# Fitting an antibody to a DUF5666 domain

How does an antibody grip a surface where exposed nonpolar groups lie among charges of both signs? The DUF5666 domain-containing protein from *Sandaracinus amylolyticus* poses this problem. A loop displays phenylalanine and proline beside an aspartate, while nearby strands mix leucine and valine with arginines and another aspartate. A binder has to cover the greasy parts without stranding the charged ones.

The target sequence: MLRRSFVALLALPVFASSARAQDATVTGTIERIDTAQNAIVIRAASGERTGRLSPQTLITIDGFPGDVRDLRPGQQVSAQFALTRGGATRSDVVRIDVRTR

The starting antibody Fv, heavy and light variable domains: VH: QVQLQESGPGLVKPSETLSLTCTVSGFSSSKFLLSWIRQPPGKGLEWIGYISSSGRTSFHSPLKSRVTISVDTSKNQFSLKLSSVTAADTAVYYCAKYESLRRGGGPGRTAIVYWGQGTLVTVSS VL: DIQMTQSPSSLSASVGDRVTITCRASENIYNELAWYQQKQGKAPKLLLYAADNLADGVPSRFSGSGSGTDYTLTISSLQPEDFATYFCQHMFTKAYTFGQGTKLEIK

Backbone model:
Amino acid sequence: MLRRSFVALLALPVFASSARAQDATVTGTIERIDTAQNAIVIRAASGERTGRLSPQTLITIDGFPGDVRDLRPGQQVSAQFALTRGGATRSDVVRIDVRTR
Amino acid sequence: QVQLQESGPGLVKPSETLSLTCTVSGFSSSKFLLSWIRQPPGKGLEWIGYISSSGRTSFHSPLKSRVTISVDTSKNQFSLKLSSVTAADTAVYYCAKYESLRRGGGPGRTAIVYWGQGTLVTVSS
Amino acid sequence: DIQMTQSPSSLSASVGDRVTITCRASENIYNELAWYQQKQGKAPKLLLYAADNLADGVPSRFSGSGSGTDYTLTISSLQPEDFATYFCQHMFTKAYTFGQGTKLEIK
Repeated sequence: MLRRSFVALLALPVFASSARAQDATVTGTIERIDTAQNAIVIRAASGERTGRLSPQTLITIDGFPGDVRDLRPGQQVSAQFALTRGGATRSDVVRIDVRTR
Repeated sequence: QVQLQESGPGLVKPSETLSLTCTVSGFSSSKFLLSWIRQPPGKGLEWIGYISSSGRTSFHSPLKSRVTISVDTSKNQFSLKLSSVTAADTAVYYCAKYESLRRGGGPGRTAIVYWGQGTLVTVSS
Repeated sequence: DIQMTQSPSSLSASVGDRVTITCRASENIYNELAWYQQKQGKAPKLLLYAADNLADGVPSRFSGSGSGTDYTLTISSLQPEDFATYFCQHMFTKAYTFGQGTKLEIK
């Protein structure tokens, strides 16, 4: 059976892209930050998530540019983690959005 | 309602400092992000730099050594200084204000919503 | 600085045509991209933010798409008032650079 069945299986990457975006975002509270180790721990409803910060991580405070030095335990945040091509979530943090209001 | 108006000399001599002020009305003092942007006649937009309410700045790398951006919140004034100008610095200069835009439950996203009308600065020929 | 490259540099199209303008970033900007329209002699106007969100008051014939380094502005049915120059800008990190612009002429 080497017909259209194999062609249909090749369409799967499109659906993985959509699911990937939903799974990579974590909303919660900063539990701790270790700037020396470039690490952030976020307490979310699904449990703790640890992320790696880098100079390329976009940090915003109420939508405007911020810095890792603005991050404090207890802040409400939304963090977007990087994905592999296959849609698996990596520990690298692409962006952190802090909400103060 | 936020409004921006650029002001300053329209003519600057080569090697001198270009100095512009943007007056912002309807300005919120709690959070803001402002940019200077220029456009040489008949050409595209060139981002110069920003300043935020926390005092953070960022500059276009080729211009960084010549640019100063500052804000005086007591006067609602936003300023640009560009030193050592040449004919290549002749352009319409805009001040611009970003907003944090939200549609749905996600975080606010940044884009320029308010522009001044622009002011032409000619470096003398 | 992240470089933004638009294509085409200019194009001509007829009223009713579908028009596509692209913007390519030199590195991933994670959908931190806005599109602006500039009419001759005027300041630019925001069309889209975060790659695909329509700004208030902008007609629904404008739409955006893309991810990573490649982004697209589409005008589904070109109108006479859409004659303008279009710019992309990223707001990811560092300098918030613009693309060089795309001039759209209506025939």

All structures and binding effects described here are computed, and none has been tested by experiment. Residues are numbered sequentially along each chain, not by an antibody scheme. Each design is compared with the reference, meaning the best design up to that point, which is initially the starting antibody.

## Heavy K31N and light K94F

What happens when two lysines at the rim lose their charge? Heavy Lys31, in CDR-H1, grazes the target's Ile61, Asp62 and Phe64, and light Lys94, in CDR-L3, just reaches its Gln56.

Predicted binding is unchanged, and the reference stays. Heavy Asn31 and Thr110 now rest against target Phe64, while light Phe94 only brushes target Pro55 and Gln56. These peripheral contacts apparently add little on balance.

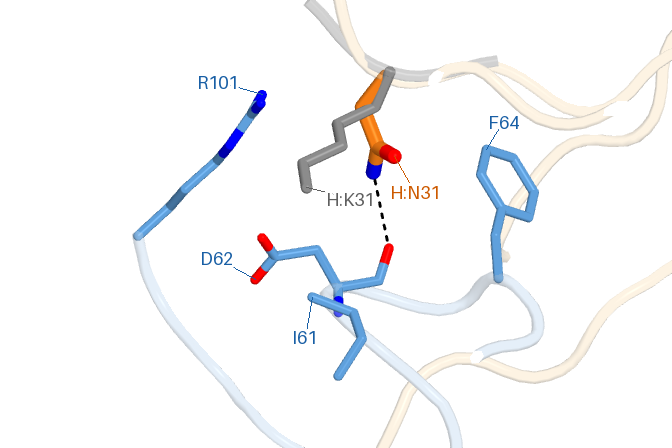
Heavy K31N near target Ile61, Asp62, Phe64 and Arg101, with the old side chain in gray, the new one in orange and target residues in blue. These views use one predicted model apiece and draw its polar contacts as dashes; the text follows the consensus of the predictions, so the two can differ.

## Heavy K31R

Does arginine differ from lysine here? This swap keeps the positive charge of heavy Lys31, which skims the target's Ile61, Asp62 and Phe64.

The swap is predicted to be neutral and is not kept. Heavy Arg31 lies against target Asp62 and Phe64 and forms a salt bridge with the aspartate. An exposed ion pair may repay little more than the cost of stripping water from its charges.

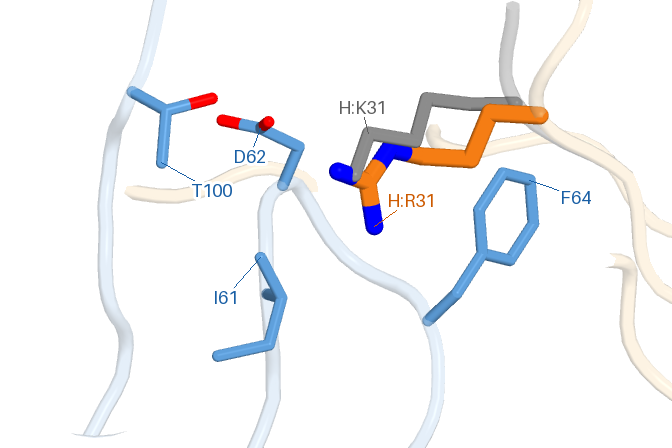
Heavy K31R beside target Ile61, Asp62, Phe64 and Thr100.

## Heavy S52L

What does leucine do in place of a small polar residue in CDR-H2? Heavy Ser52 has no consistent contact with the target.

This swap is predicted to strengthen binding, and the design becomes the reference. Heavy Leu52 reaches target Pro65, although heavy Arg56 no longer lies against target Gly66. The likely gain is fuller burial of the nonpolar proline ring, which heavy Leu33 and Tyr50 already flank.

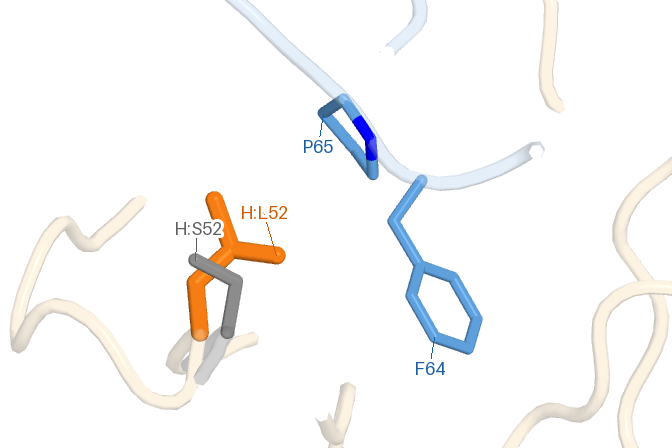
Heavy S52L next to target Phe64 and Pro65.

## Light Y96N

How much does an aromatic ring in CDR-L3 matter? Light Tyr96, here shortened to asparagine, makes only glancing contact with target Pro65.

The change is predicted to be tolerated, with no gain, so the reference stands. Light Asn96 has no lasting target contact, which suggests that the ring contributes little.

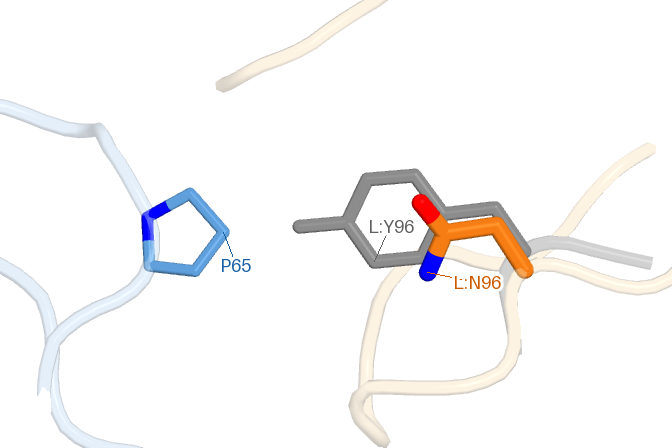
Light Y96N near target Pro65.

## Heavy R109Y and light Y96D

What follows from removing a positive charge and adding a negative one? Heavy Arg109, in CDR-H3, sits near the like-charged target Arg95, and light Tyr96 grazes target Pro65.

The pair is predicted to be severely damaging and is discarded. The complex has no reliably modeled arrangement, so new contacts cannot be read. Since asparagine is tolerated at light position 96, losing that ring is an unlikely cause. The added acid, the change in CDR-H3, or both may be responsible.

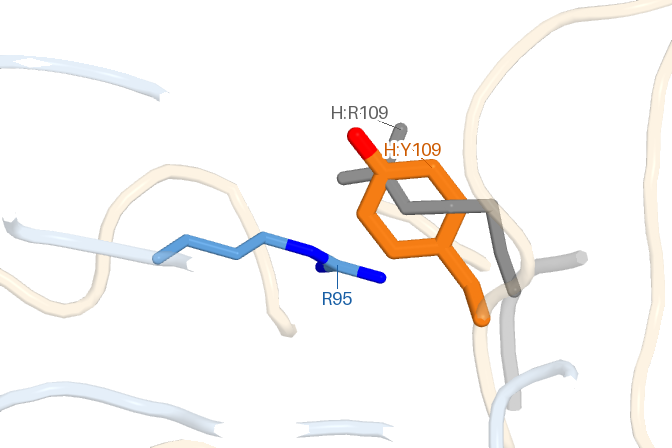
Heavy R109Y with target Arg95.

## Heavy S100L/R109G

How does CDR-H3 respond when one side chain grows and another disappears? Heavy Ser100 hydrogen-bonds to the backbone of target Asp62 and touches Phe64, while heavy Arg109 neighbors target Arg95.

Predicted binding is sharply reduced, and the reference is retained. Heavy Leu100 meets target Gly63 but cannot make the serine's hydrogen bond, and heavy Gly109 makes no stable contact. Heavy Gly105 also loses its backbone hydrogen bond to target Arg99, and heavy Pro107 leaves target Asp97. The loop seems to be dislodged, though neither swap can be singled out.

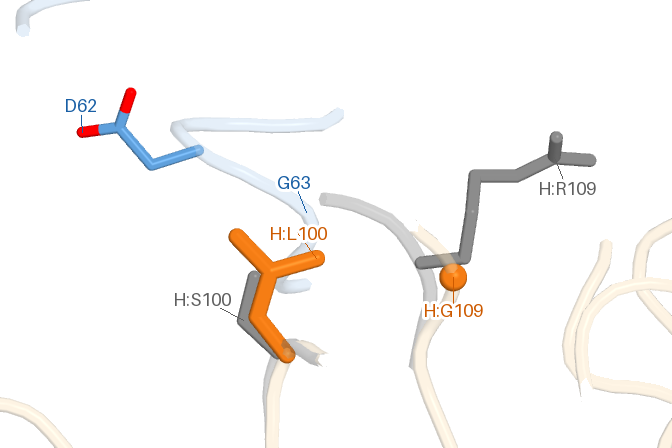
Heavy S100L/R109G near target Asp62 and Gly63, with the old binder laid onto the new pose.

## Light M91Y

Can a residue away from the target affect the outcome? Light Met91, in CDR-L3, has no regular contact with it and here becomes tyrosine.

The swap is computed to be unfavorable and is dropped. Light Tyr91 does not engage the target either, and heavy Lys31 now lies near the like-charged target Arg101. The contacts offer no clear explanation, but a rigid ring might disturb packing within the antibody.

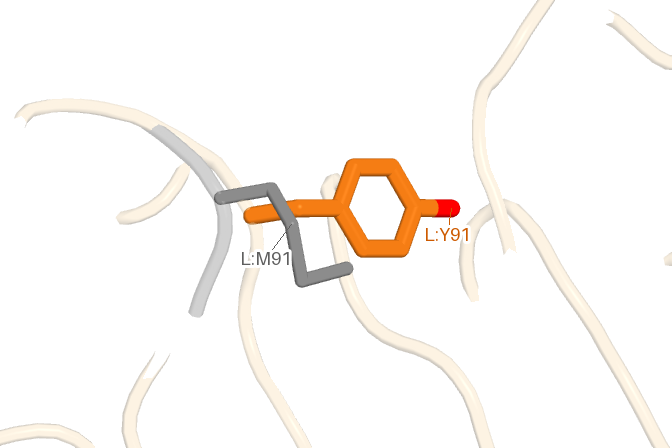
Light M91Y, with no target residue close enough to be drawn.

## Heavy L33Y

Which suits the target's Phe64 and Pro65, an aliphatic or an aromatic partner? Heavy Leu33, in CDR-H1, rests against both.

Tyrosine is predicted to be strongly deleterious, so leucine stays. Heavy Tyr33 touches the same residues, and heavy Ser100 gains contact with target Gly63. Nothing in these contacts accounts for the loss. The larger ring and its hydroxyl probably fit poorly in a snug nonpolar space.

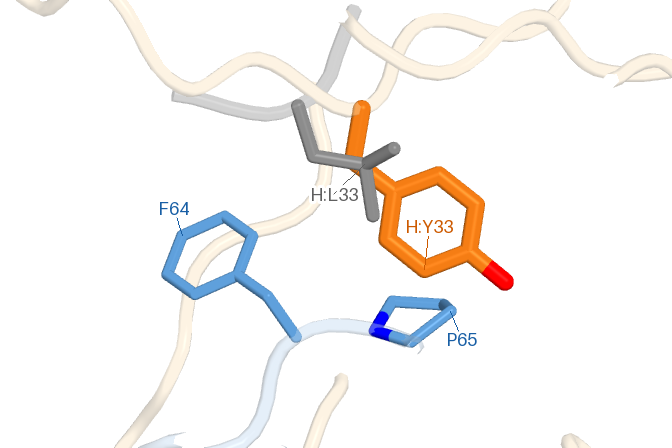
Heavy L33Y against target Phe64 and Pro65.

## Heavy R56V and light Y30N

What do shorter side chains do at opposite edges of the site? Heavy Arg56, in CDR-H2, forms a salt bridge with target Asp70 and lies near Arg69. Light Tyr30, in CDR-L1, covers target Val94.

Together the swaps are predicted to weaken binding, and neither is kept. Heavy Val56 falls out of contact, and light Asn30 merely brushes target Gln80. Light Phe92 shifts from target Leu58 to Gln80, light Met91 gains a backbone hydrogen bond to target Arg95, and light Glu32 approaches the like-charged target Asp97. The lost ion pair and the lost nonpolar cover could each contribute.

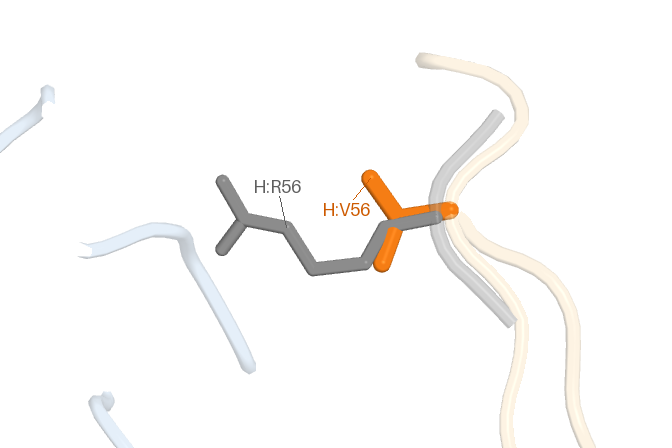
Heavy R56V with the old binder laid onto the new pose and no target residue close enough to be drawn.

## Heavy L33I/S100H

What if leucine becomes its isomer and serine becomes histidine? Heavy Leu33 contacts target Phe64 and Pro65, while heavy Ser100 touches Phe64 and bonds to the backbone of target Asp62.

The combination is computed to be highly unfavorable, leaving the reference in place. Heavy Ile33 keeps leucine's partners. Heavy His100 lies on target Gly63 and Phe64 without the hydrogen bond, and the bond from heavy Gly105 to target Arg99 disappears too. Crowding at heavy position 100 would fit the S100L/R109G result, but isoleucine's different branching may also matter.

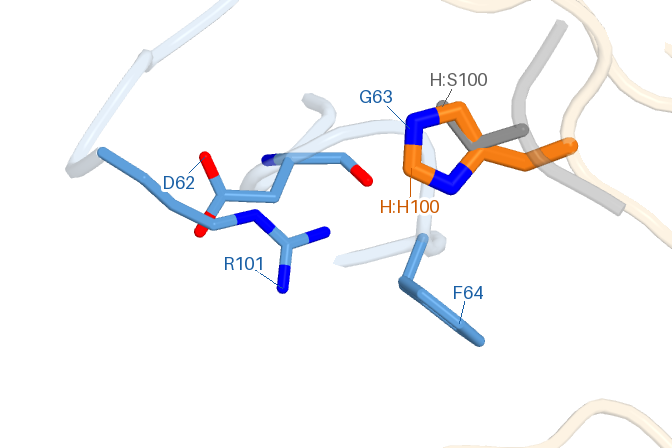
Heavy S100H among target Asp62, Gly63, Phe64 and Arg101.

## Heavy K31R/G108P

How does the arginine swap fare alongside a proline in CDR-H3? Heavy Lys31 lightly touches target Asp62, Phe64 and Thr100, and heavy Gly108 grazes target Gly63.

Predicted binding is improved, and both swaps enter the reference. Heavy Arg31 settles on target Ile61 and Phe64, and heavy Pro108 on target Asp62, although heavy Gly105 loses its bond to target Arg99. Proline may help by adding surface and stiffening the loop. K31R alone was predicted to be neutral on an earlier reference, but G108P is never tried alone, so the two may cooperate.

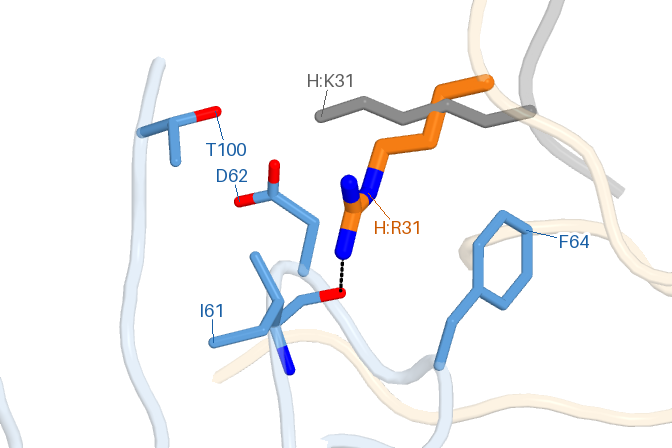
Heavy K31R near target Ile61, Asp62, Phe64 and Thr100.

## Heavy T110Y and light Y30F

What comes of adding a ring in CDR-H3 and removing a hydroxyl in CDR-L1? Heavy Thr110 sits against target Gly63 and Phe64, and light Tyr30 against target Val94.

The pair is predicted to weaken binding greatly and is set aside. Light Phe30 keeps the valine contact, while heavy Tyr110 touches target Gly63 and Pro65. Heavy Tyr50 loses that proline, heavy Pro108 slides from target Asp62 to Gly63, and heavy Arg31 gains a salt bridge with Asp62. The bulky tyrosine may displace its neighbors, though a role for the missing hydroxyl cannot be excluded.

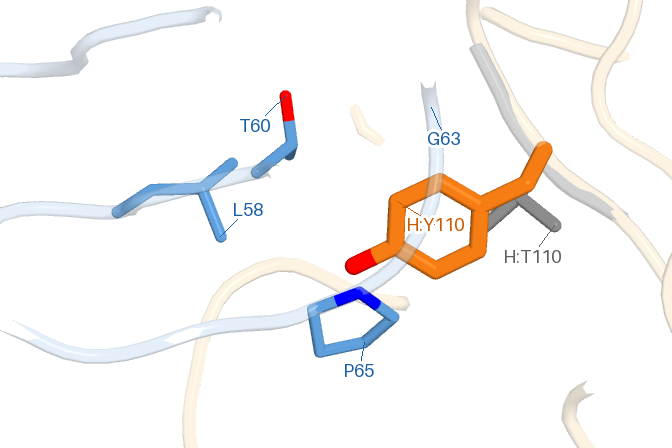
Heavy T110Y near target Leu58, Thr60, Gly63 and Pro65, with the old binder laid onto the new pose.

## Heavy Y50F and light E32D/M91L

What do three conservative swaps amount to? Heavy Tyr50, in CDR-H2, rests on target Pro65. Light Glu32, in CDR-L1, touches target Leu58 and forms a salt bridge with Arg95, while light Met91 has no steady partner on the target.

The set is predicted to be advantageous and becomes the reference. Heavy Phe50 keeps the proline contact, light Asp32 keeps the salt bridge, and light Leu91 stays clear of the target. Heavy Arg109 gains a salt bridge with target Asp97, heavy Arg56 trades target Asp70 for a hydrogen bond to the Gly66 backbone, and heavy Ser100 shifts its packing from target Phe64 to Asp62. A subtle reseating may explain the gain, which cannot be assigned to any one swap.

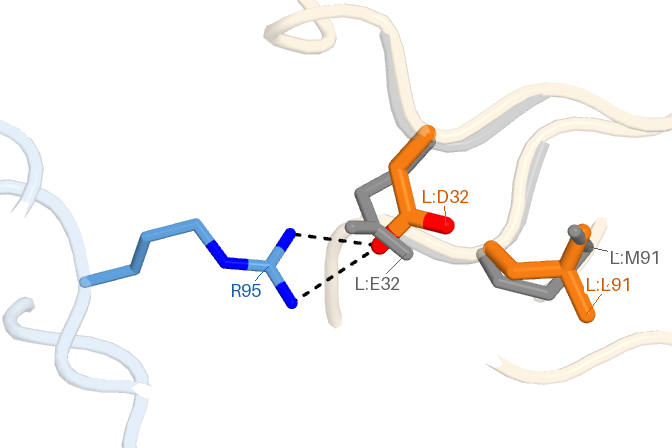
Light E32D/M91L with target Arg95, the old binder laid onto the new pose.

## Heavy S100A

What is a single hydroxyl worth? Heavy Ser100 lies against target Asp62 and hydrogen-bonds to its backbone.

Alanine is predicted to be deleterious, so serine remains. Heavy Ala100 touches target Phe64 without that bond, and heavy Arg102 and Pro108 lose contact with target Arg99. New contacts from heavy Thr110 to the target's Gly63 backbone and from heavy Arg109 to its Arg95 do not make up the difference. Because alanine adds no bulk, the hydroxyl itself probably helps anchor CDR-H3.

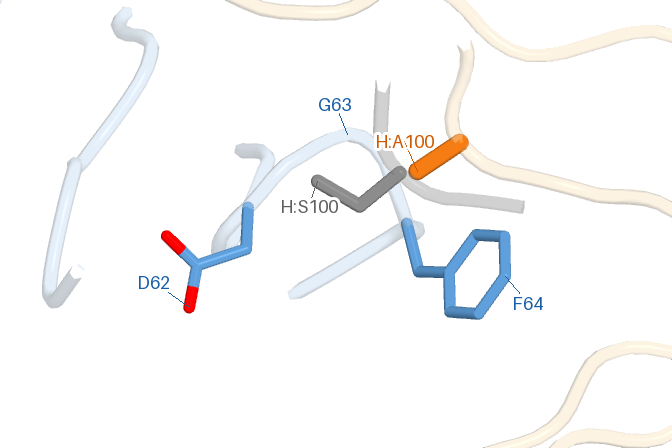
Heavy S100A beside target Asp62, Gly63 and Phe64.

## Heavy R56Q and light D32N

How do neutral amides compare with charged groups? Heavy Arg56 hydrogen-bonds to the backbone of target Gly66, and light Asp32 pairs with target Arg95.

Predicted binding is reduced, and the reference holds. Heavy Gln56 only skims target Pro65, while light Asn32 makes a hydrogen bond to target Arg95 in place of the salt bridge. Either the lost backbone bond or the lost charge pairing could be the cause.

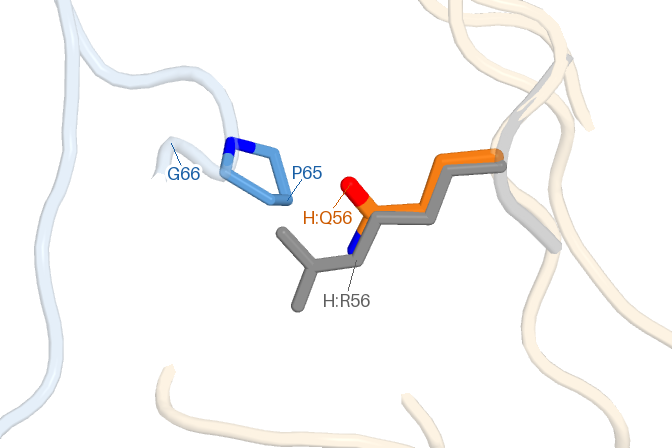
Heavy R56Q near target Pro65 and Gly66.

## The resulting antibody

The best design carries heavy K31R/Y50F/S52L/G108P and light E32D/M91L. It is predicted to bind far better than the starting antibody, and its interface is modeled with confidence.

Its sequence: VH: QVQLQESGPGLVKPSETLSLTCTVSGFSSSRFLLSWIRQPPGKGLEWIGFILSSGRTSFHSPLKSRVTISVDTSKNQFSLKLSSVTAADTAVYYCAKYESLRRGGGPPRTAIVYWGQGTLVTVSS VL: DIQMTQSPSSLSASVGDRVTITCRASENIYNDLAWYQQKQGKAPKLLLYAADNLADGVPSRFSGSGSGTDYTLTISSLQPEDFATYFCQHLFTKAYTFGQGTKLEIK

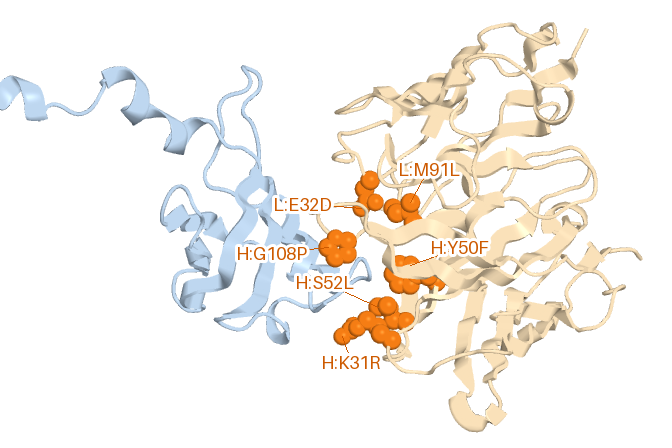
The whole final complex, with the target in pale blue, the binder in pale orange and side chains that differ from the start as orange spheres.

## What this target wants from a binder

The predictions favor close nonpolar cover for the target's Phe64 and Pro65. Heavy Leu33 touches both, heavy Phe50 and Leu52 surround the proline, and heavy Arg31 and Thr110 adjoin the phenylalanine. Leucine at heavy position 52 is the only swap predicted to be beneficial on its own.

Around target Asp62 and Gly63, the models favor compact residues: heavy Ser100 with its hydrogen bond to the target backbone, and heavy Pro108 nearby. On the strands, light Tyr30 and Phe92 cover target Val94, with the phenylalanine also reaching Leu58.

The preferred charges are an acid at light position 32 for target Arg95 and arginine at heavy position 109 for target Asp97, with heavy Arg56 reaching the target's Gly66 backbone. Designs that remove these charges fare worse in the predictions, though each carries a second swap.

The predictions argue against tyrosine at heavy position 33 or light position 91, against replacing heavy Ser100 and, less directly, against bulk at heavy position 110. They also give little reason to chase an exposed salt bridge, or to remove an arginine merely because a like charge is near.